Target, a BRCT domain-containing protein from Malus: MTEGSSPAKTFVGVRFLLLGFDPFDKHQVRSKLVDCGGEDVAHYSPNCTHVIVDKIVYDDPVCVAARNDAKTLVTALWVHHSFDVELPIDPTWKMGPRSSHVSI

Starting antibody Fv, numbered sequentially along each chain: VH: EVQLLESGGGLVQPGGSLRLSCAASGFTGFSSVMSWVRQAPGKGLEWVSAIDLFGSSTYYADSVKGRFTISRDNSKNTLYLQMNSLRAEDTAVYYCAKKESPIFYWGQGTLVTVSS VL: DIQMTQSPSSLSASVGDRVTITCRASQSSISEPNWYQQKPGKAPKLLIYATDKLQSGVPSRFSGSGSGTDFTLTISSLQPEDFATYYCQQLSINFTLTFGQGTKVEIK

Predicted starting complex, target first:
Amino acid sequence: MTEGSSPAKTFVGVRFLLLGFDPFDKHQVRSKLVDCGGEDVAHYSPNCTHVIVDKIVYDDPVCVAARNDAKTLVTALWVHHSFDVELPIDPTWKMGPRSSHVSI
Amino acid sequence: EVQLLESGGGLVQPGGSLRLSCAASGFTGFSSVMSWVRQAPGKGLEWVSAIDLFGSSTYYADSVKGRFTISRDNSKNTLYLQMNSLRAEDTAVYYCAKKESPIFYWGQGTLVTVSS
Amino acid sequence: DIQMTQSPSSLSASVGDRVTITCRASQSSISEPNWYQQKPGKAPKLLIYATDKLQSGVPSRFSGSGSGTDFTLTISSLQPEDFATYYCQQLSINFTLTFGQGTKVEIK
Repeated sequence: MTEGSSPAKTFVGVRFLLLGFDPFDKHQVRSKLVDCGGEDVAHYSPNCTHVIVDKIVYDDPVCVAARNDAKTLVTALWVHHSFDVELPIDPTWKMGPRSSHVSI
Repeated sequence: EVQLLESGGGLVQPGGSLRLSCAASGFTGFSSVMSWVRQAPGKGLEWVSAIDLFGSSTYYADSVKGRFTISRDNSKNTLYLQMNSLRAEDTAVYYCAKKESPIFYWGQGTLVTVSS
Repeated sequence: DIQMTQSPSSLSASVGDRVTITCRASQSSISEPNWYQQKPGKAPKLLIYATDKLQSGVPSRFSGSGSGTDFTLTISSLQPEDFATYYCQQLSINFTLTFGQGTKVEIK
């Protein structure tokens, strides 16, 4: 059994910041992003494209900045779903009663 | 509020099969981990199996590999454990556990008895 | 895989006593150990998460400490409702939940 297939390029062009995760969940989300071409930017900056949250904290200064700068603000569900289907999901797409996108 | 409700336990003969279900409700987080944990009468807690959010990764304790299959149906918010080739040592209360950061939540358990 | 060795396996103590339970991991993990209380016929109840963080609704007489591979649960003044079995636990990166073997606390 081989696991040597090339990683998908699902997150190429994604420069992401992870916000609010415990260490286990952070590792799981970060690994999917990085393994599929994403770049961890460590700090919010104009270079950031995506802010990925464990839970929405409306008044968090980074979330406020992301909304004001029109950055993609999504939950970890977006990462897990996009990884599973090997395509970046439209963040506005709904997946039943709870959606993967974040209401701004 | 979060709830986990296990079902499908019962009495079965050695070599038989059962399918356990765990219905989840009230969770708002997107943690990737659900697990089965069991406890034989008078014994400690023993991890059985785990599955990630979309089922692309599954994990099993050595004692159950090849006999048990974990799966989930996200449209129903339900976790499953298919148990085949059951043995007397599989007799236990089976708990469903779901991570919602930073902790795990647990169901009340369902009893599986494997006996002649 | 990581093993969690818990001691003592049982103890008897009086109401008001200070009780200390230890847990030793065979190696460090990125996940912090948790402590659970379990009463007969019930699911485990979380007391302490991430080594030393008290879960909501848990009395302050419970505390956790430790680092690396050595961890401790302390009950500063044992109460009659604290008669239970206690487990330490950690979550490995490969989704394995590893439990200590349990410590049964009996009230004299």

All structures, and every gain, loss or tie reported here, were computed rather than measured.

## Candidate 1

VH F54->Y + VH S101->F + VL S31->K scored far below the starting design, which remained the baseline. No reliable binding mode emerged. In the baseline, VH F54 (CDR-H2) lay against target L77, H80, H81, D84 and M95, VH S101 (CDR-H3) hydrogen-bonded to target D22, and VL S31 (CDR-L1) grazed target F24. Phenylalanine could not supply the serine's hydrogen bond, one possible cause among three changes.

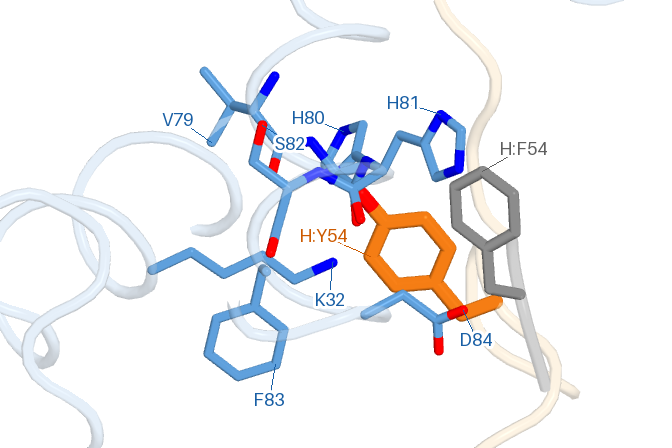
VH F54->Y overlaid on the baseline pose near target H80, H81 and D84, with the old side chain gray, the new one orange and target residues blue. These views use one predicted model apiece and draw its polar contacts as dashes; the discussion ignores those that don't recur across predictions.

## Candidate 2

VH L53->R + VH F54->M + VH S101->R also scored far below the baseline and could not be placed with confidence. VH L53 had rested against target H80. Two long, charged side chains and the loss of an aromatic ring may have disturbed the fit, even though arginine could in principle pair with target D22.

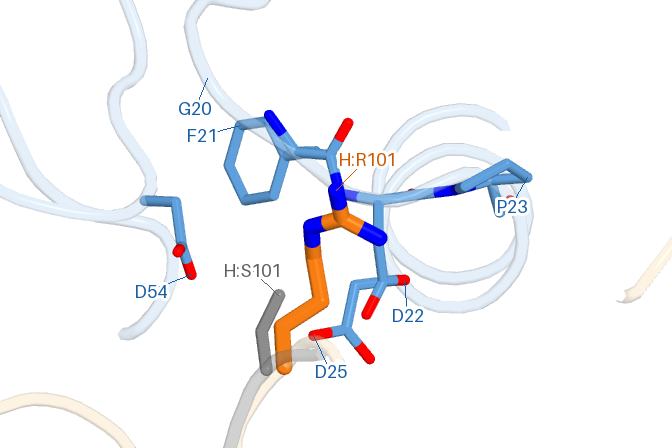
VH S101->R overlaid on the baseline pose near target D22, D25 and D54.

## Candidate 3

VH V33->I + VH F54->D + VL F95->Y scored well below the baseline, with no dependable pose. VH V33 (CDR-H1) and VL F95 (CDR-L3) had both contacted target F24, and the latter also Q28. Their replacements were conservative, whereas aspartate at VH 54 put a negative charge where a ring had met target L77, M95 and the acidic D84, a plausible mismatch.

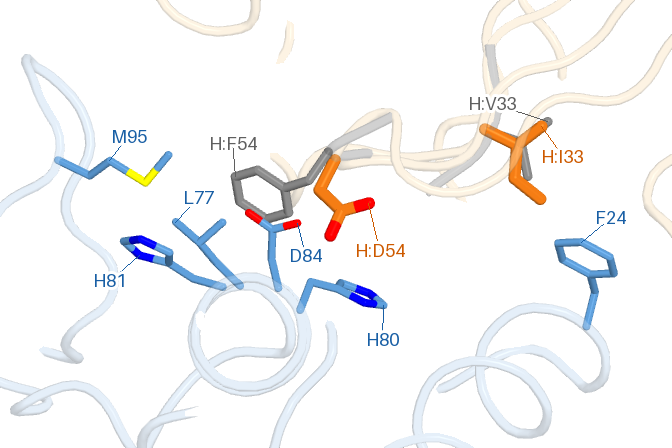
VH F54->D + VH V33->I overlaid on the baseline pose with target F24, L77, H80 and D84.

## Candidate 4

VH F30->Y scored level with the baseline and was not retained. Either ring at this CDR-H1 position lay against target T75 and L77, suggesting that the added hydroxyl was tolerated but contributed little.

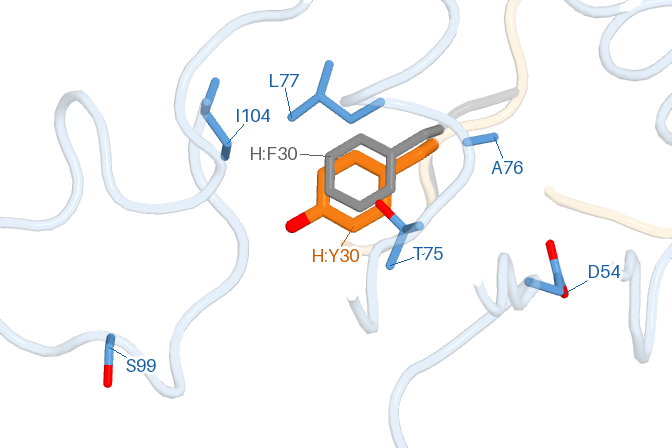
VH F30->Y beside target T75, A76 and L77.

## Candidate 5

VH F54->L + VH S101->Y + VL S92->D scored far below the baseline, and its placement was uncertain. Leucine kept VH 54 hydrophobic but lacked the flat ring, and tyrosine was much larger than the serine that had bonded to target D22. VL S92, only lightly touching target F24, became charged. Any of these could have contributed.

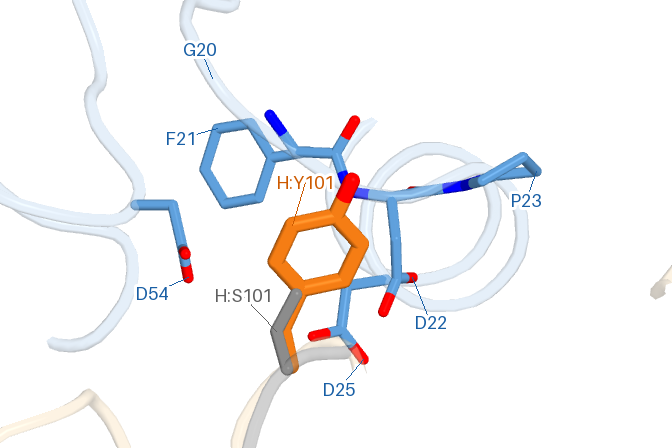
VH S101->Y overlaid on the baseline pose near target D22, P23 and D25.

## Candidate 6

VL I93->N scored about even with the baseline and was set aside. The CDR-L3 isoleucine had contacted target H27 and made a backbone hydrogen bond to Q28, whereas asparagine only brushed F24, H27 and Q28. Those interactions therefore appeared dispensable.

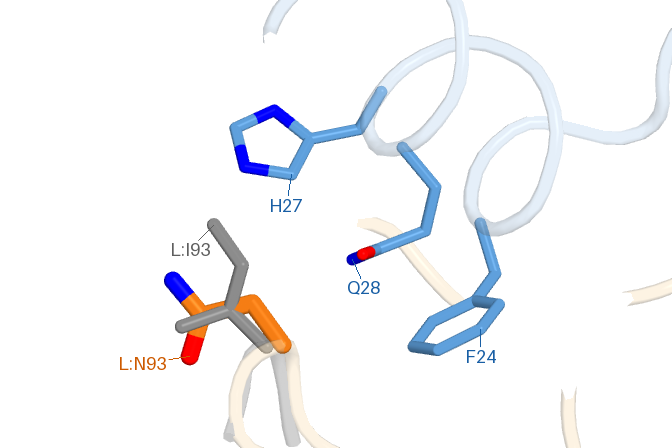
VL I93->N with target F24, H27 and Q28.

## Candidate 7

VH S31->N + VL L91->V + VL F95->L scored far below the baseline, without a credible pose. VH S31 had been only marginally in contact with target D25, but VL L91 and F95 both pressed against target F24. Shrinking the two together may have left that ring poorly enclosed.

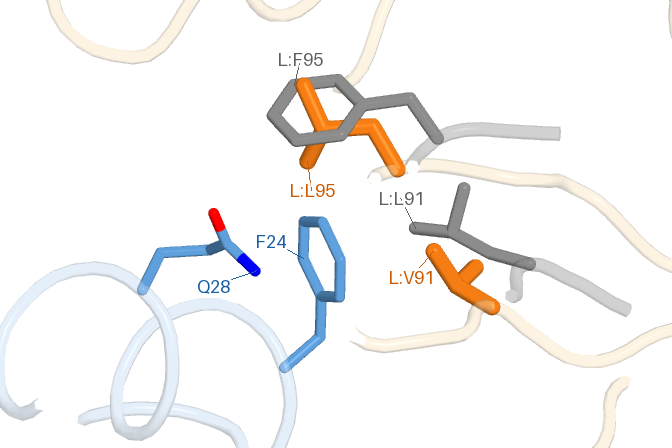
VL F95->L + VL L91->V with target F24 and Q28.

## Candidate 8

VH S31->P + VH F54->I + VH K99->V scored far below the baseline and yielded no trustworthy complex. VH K99 (CDR-H3) had formed salt bridges with target D22 and D25 while lying against F24. Valine had neither the charge nor the reach for this, although the loss of the VH F54 ring and the new proline confounded the comparison.

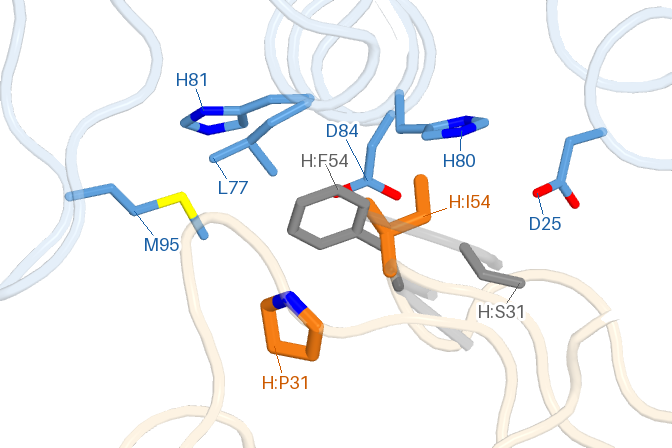
VH F54->I + VH S31->P overlaid on the baseline pose with target D25, L77 and H80.

## Candidate 9

VL I93->V scored on a par with the baseline and was not kept. Valine preserved the contact with target H27 and the backbone hydrogen bond to Q28. As with asparagine, side-chain identity seemed to matter little here.

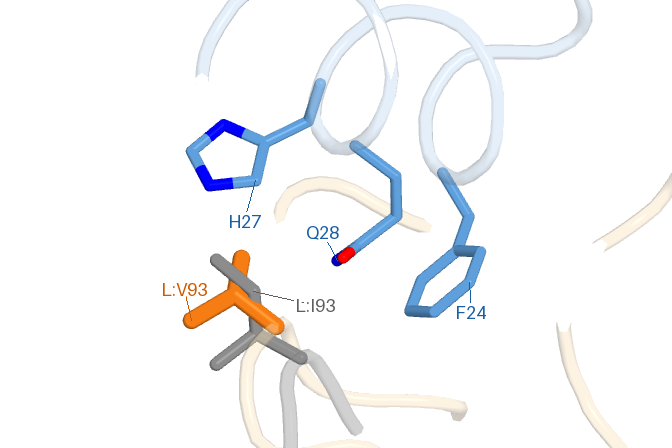
VL I93->V beside target F24, H27 and Q28.

## Candidate 10

VH S32->T + VH G55->Q + VL I93->V scored about the same as the baseline, which stayed in place. VH S32 had skimmed target Q28 and H80, while threonine hydrogen-bonded to D25. Glutamine reached target K32 and F83, where glycine had made no steady contact, and VL V93 behaved as before.

The pose shifted. VH F30 exchanged target T75 for H80 and VL E32 gained target P23, but VH L53 lost target H80 and VH F54 lost target D84. The gains and losses may have cancelled.

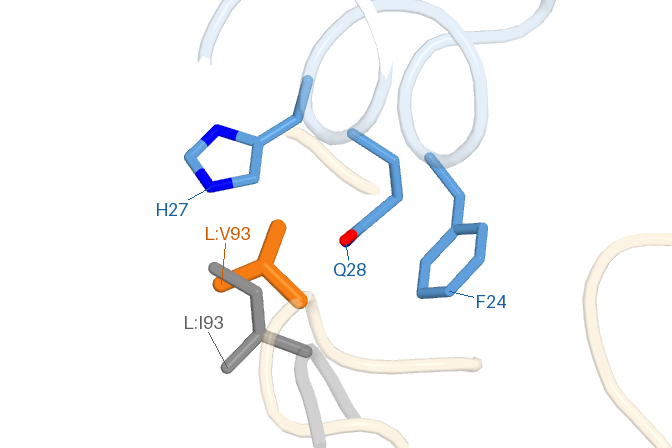
VL I93->V in this candidate, with target F24, H27 and Q28.

## Candidate 11

VH F30->Y + VH S32->P + VH V33->L scored above the baseline and replaced it. In a shifted pose, VH Y30 kept target T75 and L77, VH L33 kept target F24, and VH P32 sat firmly against target Q28 and H80, which serine had only skimmed. Proline may have stiffened CDR-H1 while offering a nonpolar surface to these helical residues. VH F30->Y alone had been neutral, which pointed to the other two substitutions or the combination, but neither was tested separately.

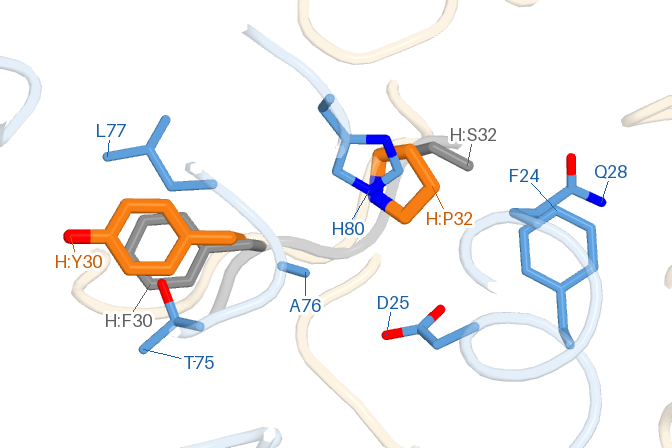
VH F30->Y + VH S32->P with target Q28, T75, L77 and H80.

## Candidate 12

VH L53->R + VH S56->D + VL F95->I scored far below the new baseline, and no pose could be assigned reliably. Arginine again replaced the leucine at target H80, and VL 95 lost the ring that had met target F24 and Q28. VH S56 had lain at the edge of target F83 and D84, so aspartate there may have added charge repulsion.

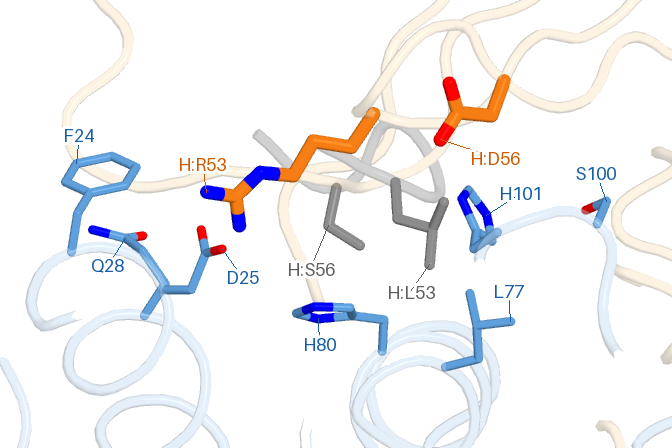
VH L53->R + VH S56->D with target Q28, L77 and H80.

## Candidate 13

VH S31->K + VH F54->H + VL I93->N scored well below the baseline, with its binding mode unresolved. VH S31 now hydrogen-bonded to target D25, an arrangement the longer lysine was unlikely to reproduce. Histidine offered a smaller, more polar ring to the patch around target L77 and H80. Since VL I93->N had been neutral in the starting design, the VH substitutions were the likelier causes.

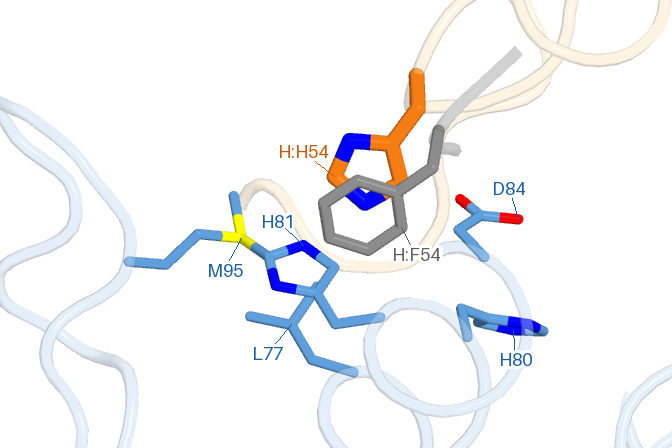
VH F54->H with target L77, H80, H81, D84 and M95.

## Candidate 14

VL S31->N scored level with the baseline and was not carried forward. Where serine had grazed target F24, asparagine lay against it and hydrogen-bonded to its backbone. VH P32 also gained target F24, but VL I30 lost target H27, perhaps offsetting the new interactions.

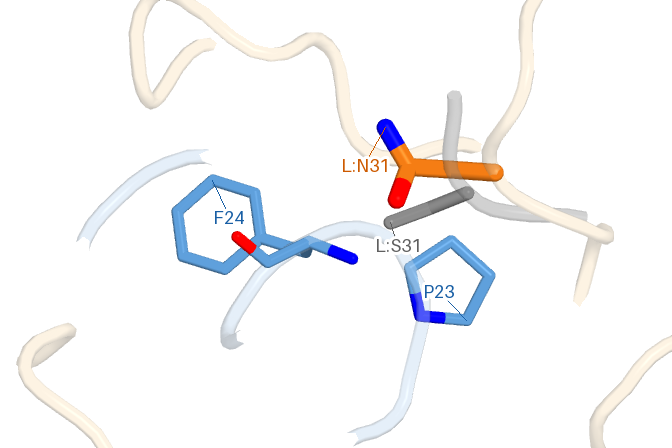
VL S31->N beside target P23 and F24.

## Candidate 15

VH S31->A + VH P32->G + VL F95->L scored far below the baseline and gave no convincing pose. Alanine removed the hydroxyl available to target D25, glycine removed the proline's rigidity and its surface against target Q28 and H80, and leucine replaced a ring next to target F24. These losses could not be separated.

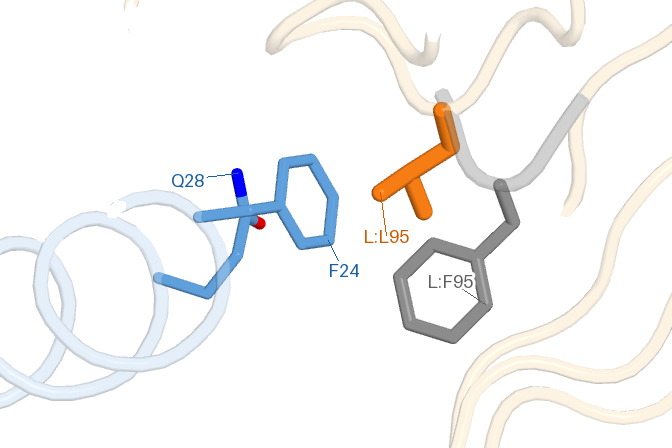
VL F95->L with target F24 and Q28.

## Candidate 16

VH G55->S scored above the baseline and was adopted. Neither residue contacted the target steadily. Elsewhere, VH P32 gained target F24, VH P32 and L53 lost target H80, and VH F54 lost target D84. These contacts did not explain the gain, though serine may have altered the conformation of CDR-H2.

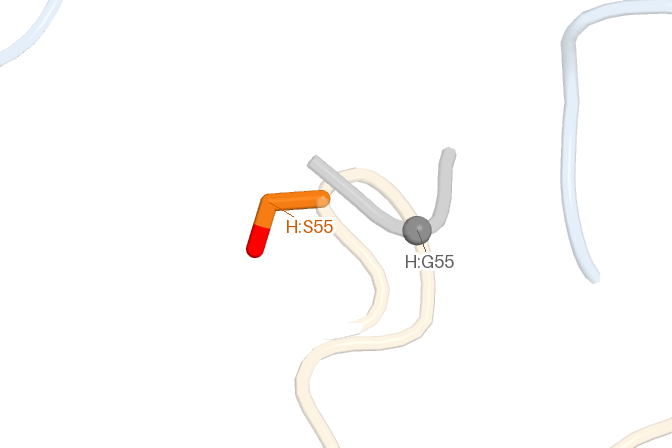
VH G55->S, with no target residue close enough to be drawn.

## Resulting design and target preferences

Candidate 16 was the best design overall, carrying VH F30->Y + VH S32->P + VH V33->L + VH G55->S. It scored far above the starting design, and its interface was predicted with moderate confidence.

Final sequence: VH: EVQLLESGGGLVQPGGSLRLSCAASGFTGYSPLMSWVRQAPGKGLEWVSAIDLFSSSTYYADSVKGRFTISRDNSKNTLYLQMNSLRAEDTAVYYCAKKESPIFYWGQGTLVTVSS VL: DIQMTQSPSSLSASVGDRVTITCRASQSSISEPNWYQQKPGKAPKLLIYATDKLQSGVPSRFSGSGSGTDFTLTISSLQPEDFATYYCQQLSINFTLTFGQGTKVEIK

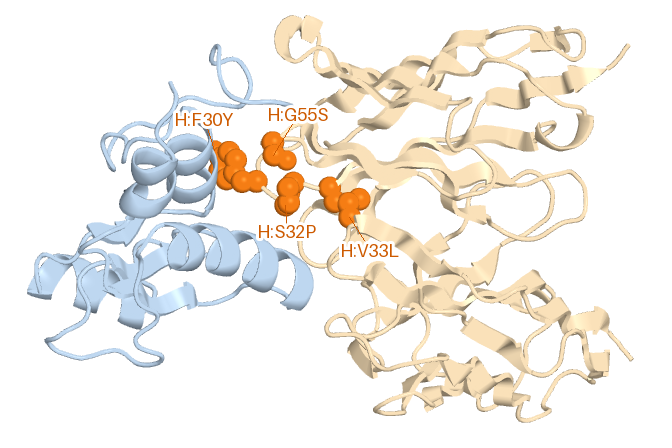
The final complex, with the target pale blue, the binder pale orange and side chains that differ from the start shown as orange spheres.

The predictions favored a nonpolar enclosure for target F24, supplied by VH P32 and L33 and VL L91 and F95. Beside it, target D22 and D25 were matched by a positive side chain at VH K99 and small hydrogen-bonding residues at VH S101 and S31. Aromatic rings covered a second patch: in the final model VH Y30 met target T75, A76 and L77, and VH F54 met target H80 and V102. The framework residue VH N74 also hydrogen-bonded to the backbone of target V102. Serine was preferred to glycine at VH 55, while VL 93 and VL 31 tolerated substitution without benefit.

The predictions disfavored every candidate that replaced VH F54 or VL F95, put a bulky residue at VH 101, changed VH S31 or K99, or placed arginine at VH 53. Each of these carried three substitutions, so they marked combinations to avoid without establishing any single residue as essential.